Substitutions in an antibody Fv modelled against a Eubacteriales RNA-binding protein

The target was an RNA-binding protein from Eubacteriales, or possibly one domain of it: MVIYEQGGLVKSLSGHDKNEIFVILREEGEYLYLADGKTRTSDKPKRKNKKHVQIIHVKKEELNQKLVQGLPVTDVEIKTFIRHFKREN

The starting Fv, numbered sequentially along each of its heavy and light chains, was: VH: QVQLVESGGGLVQPGGSLRLSCAASGFTEPPKQMSWVRQAPGKGLEWVSAITGSGRNTYYADSVKGRFTISRDNSKNTLYLQMNSLRAEDTAVYYCARLPIYGLGDDDDYVWGQGTLVTVSS VL: QSALTQPASVSGSPGQSITISCTGTSSDIGSNNDVSWYQQHPGKAPKLMIYGVSNRASGVSNRFSGSKSGNTASLTISGLQAGDEADYYCSSPTSIPGRLVFGTGTKVEIK

Co-folded model of the target and the binder:
Amino acid sequence: MVIYEQGGLVKSLSGHDKNEIFVILREEGEYLYLADGKTRTSDKPKRKNKKHVQIIHVKKEELNQKLVQGLPVTDVEIKTFIRHFKREN
Amino acid sequence: QVQLVESGGGLVQPGGSLRLSCAASGFTEPPKQMSWVRQAPGKGLEWVSAITGSGRNTYYADSVKGRFTISRDNSKNTLYLQMNSLRAEDTAVYYCARLPIYGLGDDDDYVWGQGTLVTVSS
Amino acid sequence: QSALTQPASVSGSPGQSITISCTGTSSDIGSNNDVSWYQQHPGKAPKLMIYGVSNRASGVSNRFSGSKSGNTASLTISGLQAGDEADYYCSSPTSIPGRLVFGTGTKVEIK
Repeated sequence: MVIYEQGGLVKSLSGHDKNEIFVILREEGEYLYLADGKTRTSDKPKRKNKKHVQIIHVKKEELNQKLVQGLPVTDVEIKTFIRHFKREN
Repeated sequence: QVQLVESGGGLVQPGGSLRLSCAASGFTEPPKQMSWVRQAPGKGLEWVSAITGSGRNTYYADSVKGRFTISRDNSKNTLYLQMNSLRAEDTAVYYCARLPIYGLGDDDDYVWGQGTLVTVSS
Repeated sequence: QSALTQPASVSGSPGQSITISCTGTSSDIGSNNDVSWYQQHPGKAPKLMIYGVSNRASGVSNRFSGSKSGNTASLTISGLQAGDEADYYCSSPTSIPGRLVFGTGTKVEIK
């Protein structure tokens, strides 16, 4: 069973955003609310079915703690996490 | 052209220590995630350890956790594997490799070194 | 950590197609699209053939193709040639961050 944690990463498997990386803002049934801090901001996330994404088993603890507590996350934080992940890996 | 060259292998007694090095050249990007993979004589590939580009995060197979330490010196473009408390079952050719773990990008940076032999024997 | 399961050997005649299976679990193969395949000739380092399930590495013949369904990935080699005789390994990330697992390996024999 795949676990989709807030503040974790996914890679899109389909559509115009195929292979793009997003932060998970929240999970709702079979759907995820996703942001990249660029075209899909934290206040206007993309809603995407879990079957169209691939989990990346990496989580930013600071983002996870904020999201679990219902605190806002910034687009800069999201962009920075994605950028650092890509540079590291 | 990207190259990885391992060194530091040799014969060591059980309980002994060895440090492997992996010199990297030809990369045009900032340092990326690297792995050590080993292959015992006549056996298959076994992932051993990985390290992120900055060296901030390290990962180990359960079989080596607590005995092996992966590190890197990005000023020298060199990856290391410190192996302590060596056992006979650690006998293998050790490869360093840039592996497509997350499939980020499709360039020619996914390469293996030629390997260095570590023999743990009395 | 459990290796991904591959057949010990697969054989075929020159010009035929063969398929090598790589079976894992929902925690590795079933959870990602980052399956890779490596070819290894005796005494040589492994060479990347396929990454991301189905992407051929630079310089790899289009006779090699990859796919997956559920918890099983497959490597297909069409138009078998003598140079394809080697050991083949699959690999996948796991649900544990930073970890990778290899398959048990398959020897391809040309008859």

All structures were computed, and each effect reflects the score of a predicted interface rather than a measurement.

The first design changed heavy Lys32 to Trp. This CDR-H1 lysine had hydrogen-bonded to the backbone of target Lys86 and rested against target Arg87. The variant scored below the starting Fv and could not be placed reliably. A rigid indole probably could not reproduce the reach of a flexible chain ending in an amine.

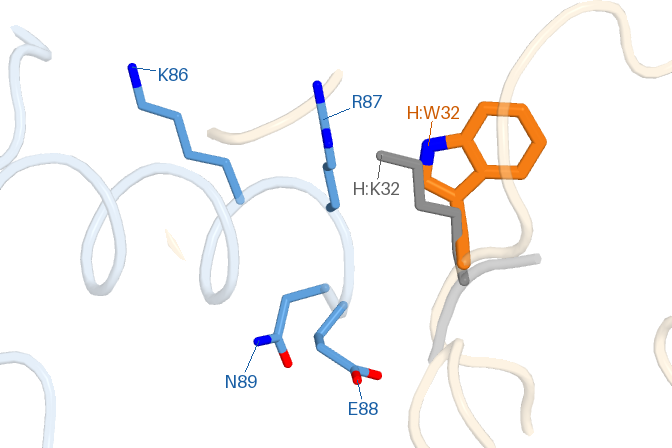
Heavy Lys32 to Trp, with the old side chain in gray, the new one in orange and target residues Lys86 to Asn89 in blue. These views use one predicted model apiece and draw its polar contacts as dashes; the description keeps to bonds found in a majority of the models.

The second design changed light Ile96 to Thr, at a CDR-L3 position with no persistent target contact. It scored about level with the start and was not retained. Threonine likewise stayed clear of the target, which may explain the tolerance. Nearby, light Ser31 gained a hydrogen bond to target His57, while light Pro97 lost its packing there.

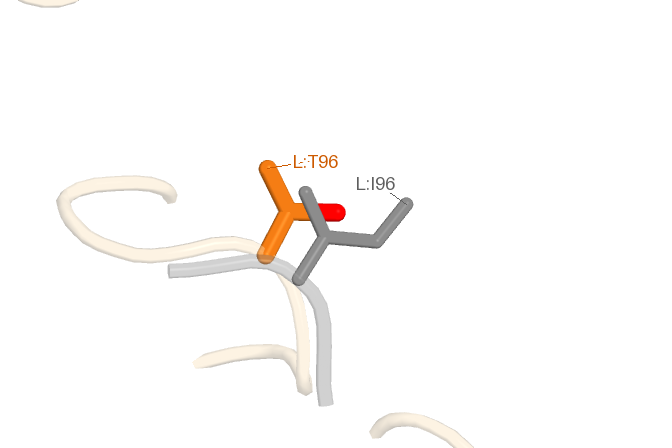
Light Ile96 to Thr, with no target residue near enough to be drawn.

The third design combined heavy Thr52 to Ile, light Ser31 to Asn and light Asn32 to Gln. The threonine had hydrogen-bonded to and packed against target Glu88, the serine had grazed target Val2, Gln54, Ile55 and His57, and the asparagine had lain against target Gln54. The result was far inferior by the score, with no dependable pose. Losing a hydroxyl beside a carboxylate was a plausible cause, though the substitutions could not be separated.

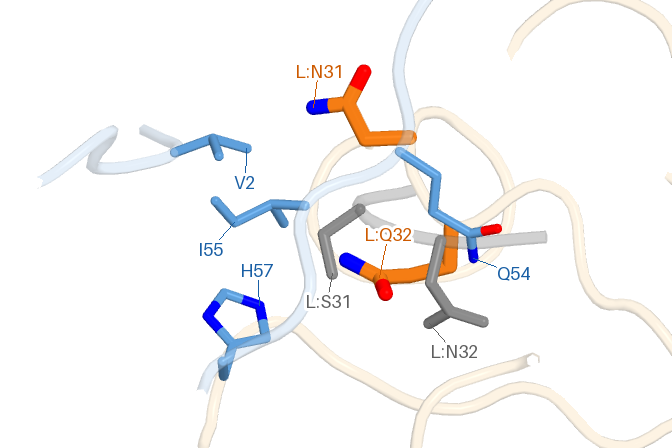
Light Ser31 to Asn and Asn32 to Gln near target Val2, Gln54, Ile55 and His57.

In the fourth design, heavy Ser54 to Gly accompanied heavy Tyr102 to Phe and light Ser31 to Gly. Heavy Ser54 had bonded to target Glu88 through both backbone and side chain, and light Ser31 had made only glancing contacts. Heavy Tyr102, in CDR-H3, had packed against target Ile56, Val58, Phe85 and Asn89, with a backbone hydrogen bond to target Lys11. This design scored far below the start, and its placement was uncertain. Each substitution removed a hydroxyl, and any of them may have mattered.

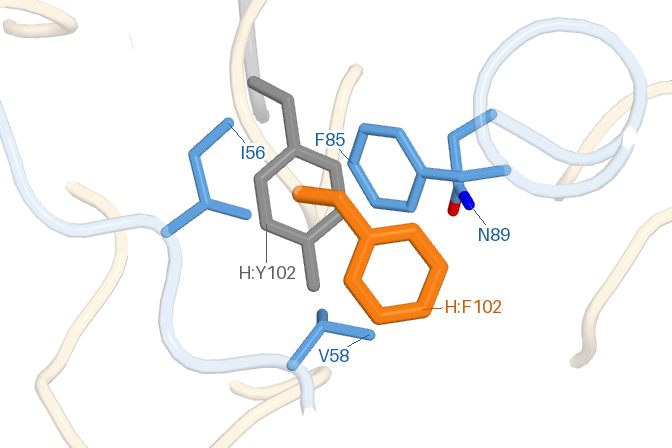
Heavy Tyr102 to Phe, overlaid on the earlier pose beside target Ile56, Val58, Phe85 and Asn89.

The fifth design changed heavy Gly53 to Phe in CDR-H2, where the glycine backbone had made two hydrogen bonds with target Glu88. It was superior by the score and became the running best. Phenylalanine kept both bonds and packed against the glutamate, and this added surface probably helped. Heavy Lys32 also gained contact with target Asn89, although light Asp34 lost its salt bridge to target Lys11.

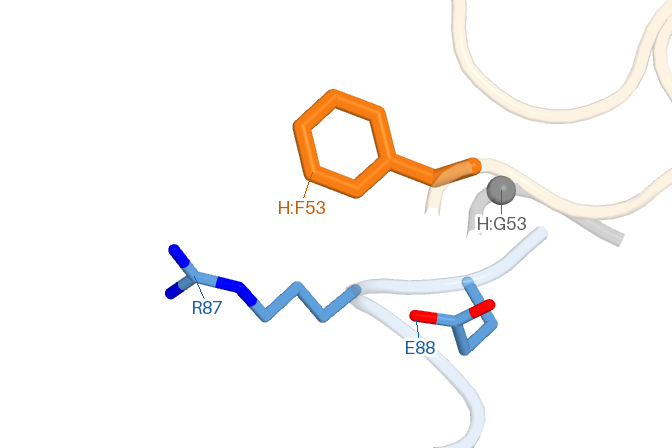
Heavy Gly53 to Phe beside target Arg87 and Glu88.

The sixth design introduced heavy Phe53 to Ile, heavy Tyr102 to Thr, light Asn33 to Leu and light Pro97 to Asn. The two rings had covered target Glu88 and the patch around target Ile56 and Phe85, respectively. The asparagine had hydrogen-bonded to target Gln54, and the proline had brushed target His57. The variant fell far below the running best, and no credible complex emerged. Removing two rings and an amide may have weakened several parts of the interface at once.

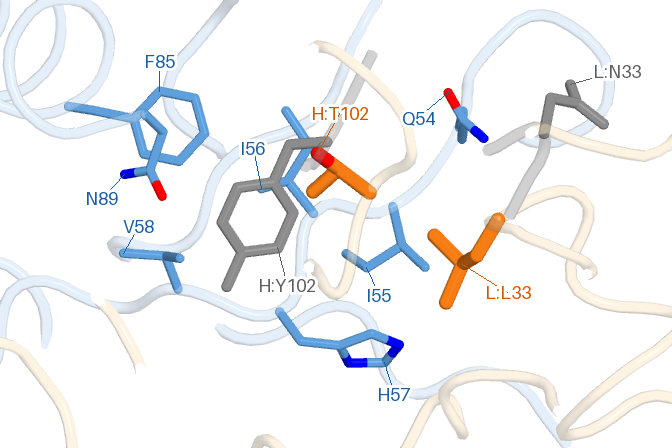
Heavy Tyr102 to Thr and light Asn33 to Leu near target Gln54 to Val58, Phe85 and Asn89.

The seventh design combined heavy Tyr102 to Lys, heavy Gly103 to Tyr, light Asn33 to Asp and light Pro97 to Phe. Alongside the tyrosine's packing and the asparagine's bonds to target Gln54, the glycine had just reached target Lys11 and the proline target His57. By the score, it was inferior to the running best. The lysine found no stable partner, while the aspartate kept a backbone bond to target Gln54 and packed on target Leu13. Both new rings met target Ile56 and Phe85, suggesting that this patch accommodated aromatics from other positions, though without an overall gain.

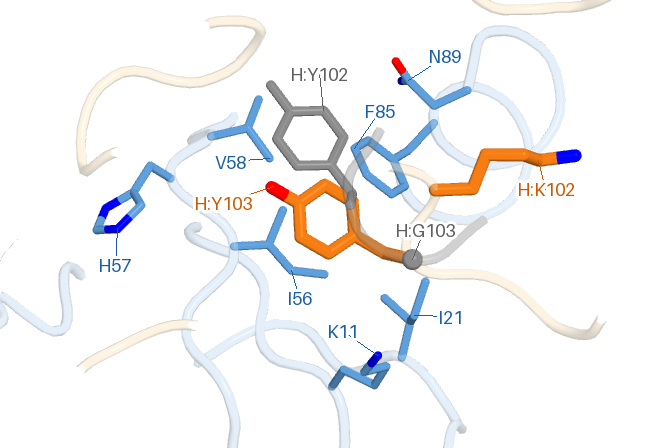
Heavy Tyr102 to Lys and Gly103 to Tyr near target Lys11, Ile56, Phe85 and Asn89.

The eighth design changed heavy Gly55 to Thr, at a CDR-H2 position only marginally in contact with target Glu88. It scored far below the running best and lacked a trustworthy pose. So faint a contact could not explain the loss. Glycine may have permitted a backbone turn, unfavorable for branched threonine, that arranged the loop around the glutamate.

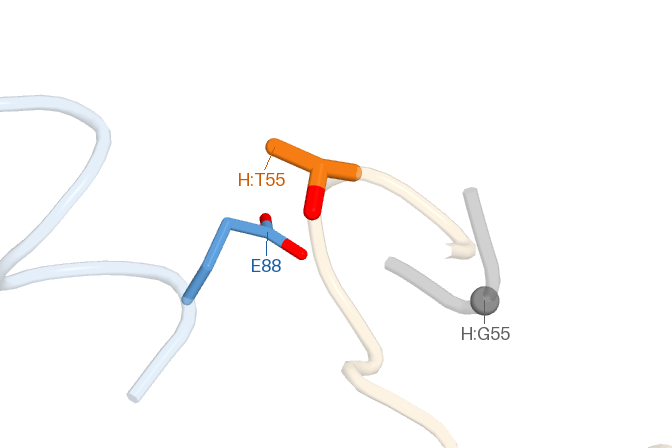
Heavy Gly55 to Thr, overlaid on the earlier pose beside target Glu88.

The ninth design carried heavy Phe53 to Tyr, heavy Gly103 to Leu and light Ser26 to Glu. These residues had, respectively, bonded to and covered target Glu88, skimmed target Lys11 and hydrogen-bonded to the backbone of target Met1. The score was essentially unchanged, and the running best stood. All three replacements preserved those contacts, which probably accounted for the tolerance, and light Glu26 added packing against target Met1.

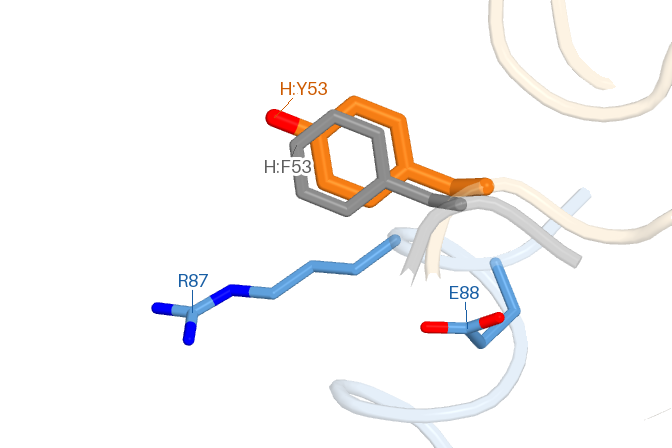
Heavy Phe53 to Tyr beside target Arg87 and Glu88.

The tenth design changed heavy Gln33 to Arg in CDR-H1, where glutamine had lightly touched target Glu88 and Asn89. It scored on a par with the running best and was set aside. Arginine hydrogen-bonded to and packed against target Asn89, but heavy Phe53 lost a bond to target Glu88 and light Asn33 one to target Gln54. The gains and losses may have cancelled.

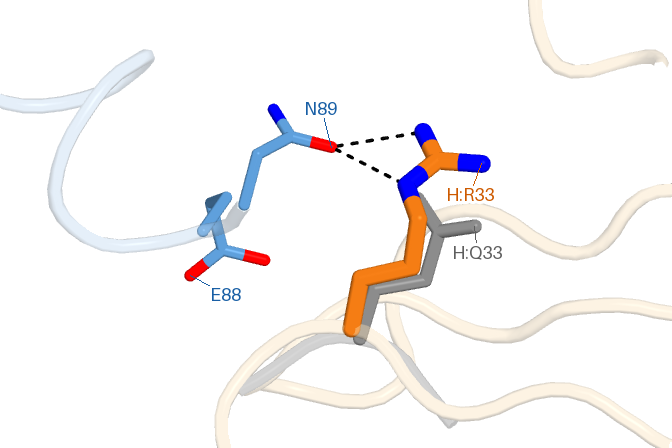
Heavy Gln33 to Arg beside target Glu88 and Asn89.

The eleventh design combined heavy Lys32 to Glu, heavy Ser54 to Ala, heavy Tyr102 to Phe and light Ser95 to His. In that order, the original residues had engaged the target's Lys86 backbone, Glu88, the Ile56 and Phe85 patch, and His57. The variant was far inferior by the score, and its position remained unresolved. Glutamate cannot donate a side-chain hydrogen bond as lysine does, and alanine lacks serine's hydroxyl, so both were plausible contributors.

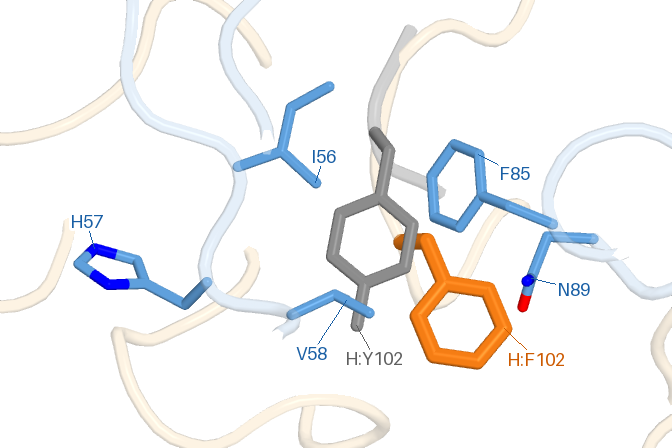
Heavy Tyr102 to Phe, overlaid on the earlier pose near target Ile56, His57, Val58, Phe85 and Asn89.

The twelfth design changed light Ser95 to Asn in CDR-L3, where serine had packed against target His57. Scoring above the running best, it took its place. Asparagine kept the packing and added a hydrogen bond, probably because its longer amide could reach the imidazole. Heavy Tyr102 also shifted toward target His57 and away from target Val58, Phe85 and Asn89.

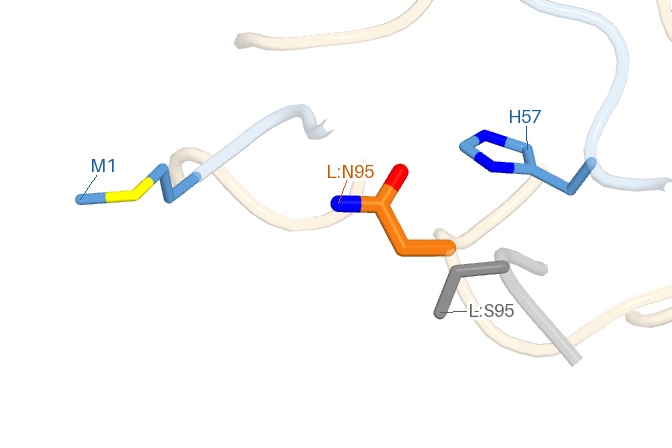
Light Ser95 to Asn near target Met1 and His57.

The thirteenth design changed light Ser31 to Tyr in CDR-L1, where serine now rested against target Val2. It scored below the running best. Tyrosine nevertheless packed against target Val2, Ile55 and His57 and hydrogen-bonded to the histidine. Light Asn32 lost its own bond to that residue, hinting at competition, but the contacts did not clearly explain the decline.

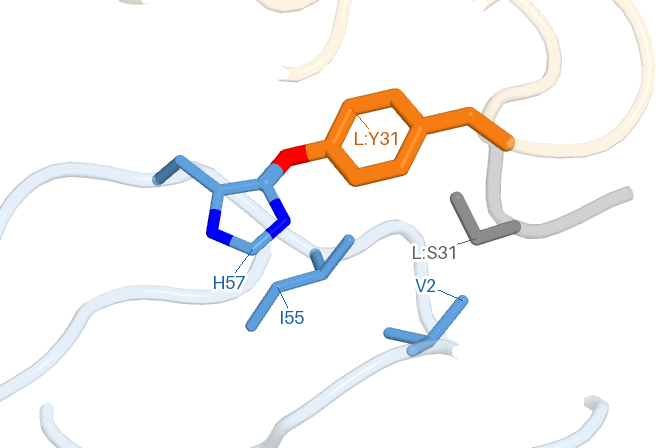
Light Ser31 to Tyr beside target Val2, Ile55 and His57.

The fourteenth design introduced heavy Lys32 to Leu, heavy Gly103 to Asn, heavy Leu104 to Phe and light Ser31 to Lys. The lysine had bonded to the target's Lys86 backbone and the glycine backbone to target Lys11, while the leucine had packed against target Ile21 and Phe85 and the serine against target Val2. This combination scored far below the running best and yielded no reliable structure. Loss of the lysine amine or crowding in CDR-H3 could have been responsible.

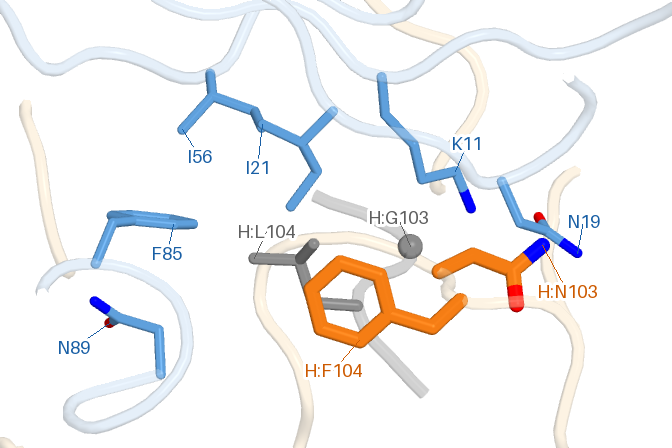
Heavy Leu104 to Phe and Gly103 to Asn, overlaid on the earlier pose near target Lys11, Ile21, Ile56 and Phe85.

The fifteenth design joined heavy Lys32 to Trp, heavy Thr52 to Lys and light Thr94 to Gln. The heavy residues had hydrogen-bonded to target Lys86 and Glu88, respectively, and the light threonine had grazed target His57. It proved far inferior by the score and could not be docked with confidence. The tryptophan had already been unfavorable alone, and lysine, despite complementing the glutamate's charge, may have been too long for threonine's place.

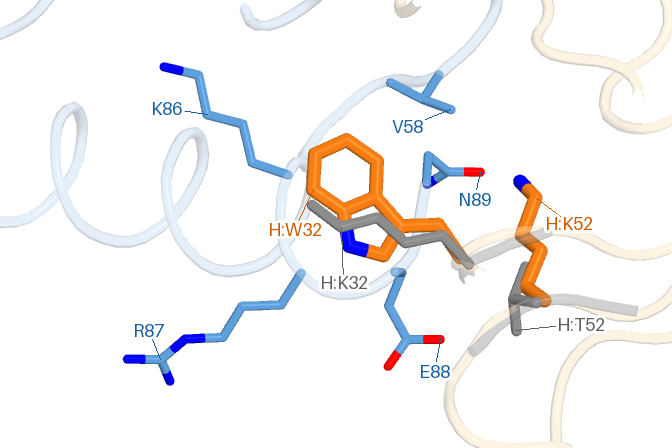
Heavy Lys32 to Trp and Thr52 to Lys, overlaid on the earlier pose near target Lys86 to Asn89.

The sixteenth design combined heavy Gln33 to Arg, heavy Arg56 to Ser and light Ile96 to Thr. The glutamine had lightly touched target Glu88 and Asn89, the arginine by now only skirted target Glu88, and the isoleucine had no lasting contact. The design was superior by the score, and all three substitutions were carried forward. Heavy Arg33 bonded to the target's Glu88 backbone and to its Asn89, which heavy Arg98 also engaged, while the other two positions gained no contacts. A closer hold on the target's C-terminus may have helped, but the new arginine and threonine had each been neutral in earlier backgrounds, so no single substitution could be credited.

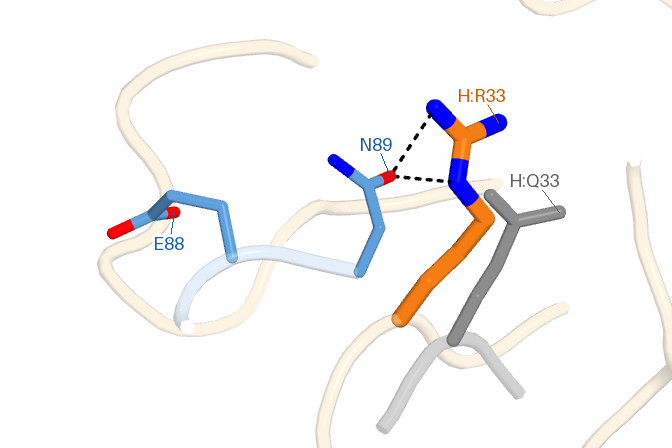
Heavy Gln33 to Arg next to target Glu88 and Asn89.

The seventeenth design made the substitutions heavy Phe53 to Gly, heavy Gly105 to Ser, light Ser31 to Tyr and light Thr94 to Ile. The phenylalanine had bonded to and covered target Glu88, the glycine had no regular partner, the serine had packed against target Val2, and the threonine had brushed target His57. It scored above the running best and replaced it. Heavy Gly53 kept both backbone bonds, and heavy Ser105 and light Ile94 made no consistent contact. Light Tyr31 now lay against target Gln54 and Ile55, while heavy Tyr102 and Leu104 gained packing on target Asn89 and Lys86, respectively. Since the same tyrosine had been detrimental alone, the improvement probably depended on the surrounding sequence.

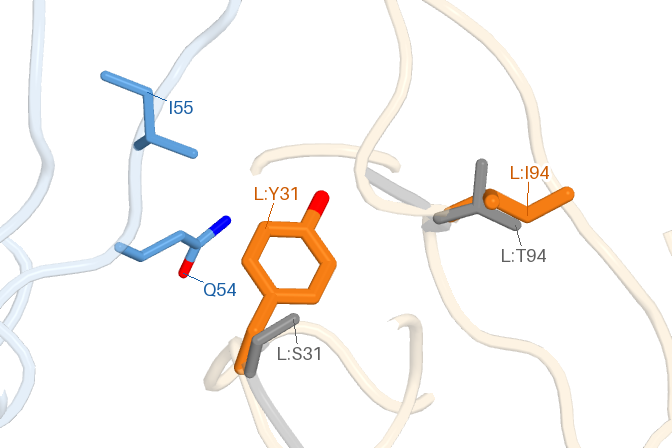
Light Ser31 to Tyr and Thr94 to Ile near target Gln54 and Ile55, with the previous binder overlaid on the new pose.

The seventeenth design was the best overall, scoring far above the start with a confidently predicted interface: VH: QVQLVESGGGLVQPGGSLRLSCAASGFTEPPKRMSWVRQAPGKGLEWVSAITGSGSNTYYADSVKGRFTISRDNSKNTLYLQMNSLRAEDTAVYYCARLPIYGLSDDDDYVWGQGTLVTVSS VL: QSALTQPASVSGSPGQSITISCTGTSSDIGYNNDVSWYQQHPGKAPKLMIYGVSNRASGVSNRFSGSKSGNTASLTISGLQAGDEADYYCSSPINTPGRLVFGTGTKVEIK

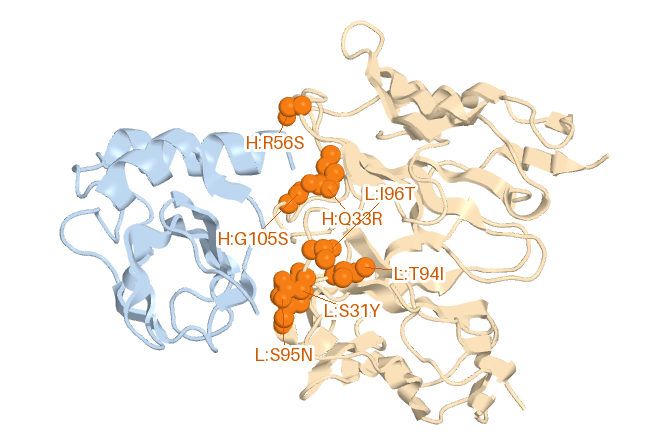
The whole final complex, with the target in pale blue, the binder in pale orange and side chains differing from the start as orange spheres.

The predictions favored a binder that surrounded the target's C-terminus with hydrogen-bond donors. Heavy Lys32 met the backbone of target Lys86, heavy Arg33 and Arg98 engaged target Asn89, and the small hydroxyl-bearing heavy Thr52 and Ser54 held target Glu88. Heavy position 53 bonded through its backbone and accepted glycine or an aromatic ring. The largely nonpolar patch at target Ile56 and Phe85 suited the aromatic heavy Tyr102, supported by the aliphatic heavy Leu104. On the light chain, the models favored the amide of Asn95 at target His57, Asn32 and Asn33 around target Gln54, and the carboxylate of Asp34 opposite target Lys11, although that salt bridge was dispensable in one improved design.

The clearest substitutions to avoid were heavy Lys32 to Trp and heavy Gly55 to Thr, each unfavorable alone. Every design replacing heavy Thr52, Ser54 or Tyr102 also scored lower, though always with other changes present. Tyrosine at light position 31 appeared to depend on context, and additional contacts did not by themselves ensure a better predicted interface.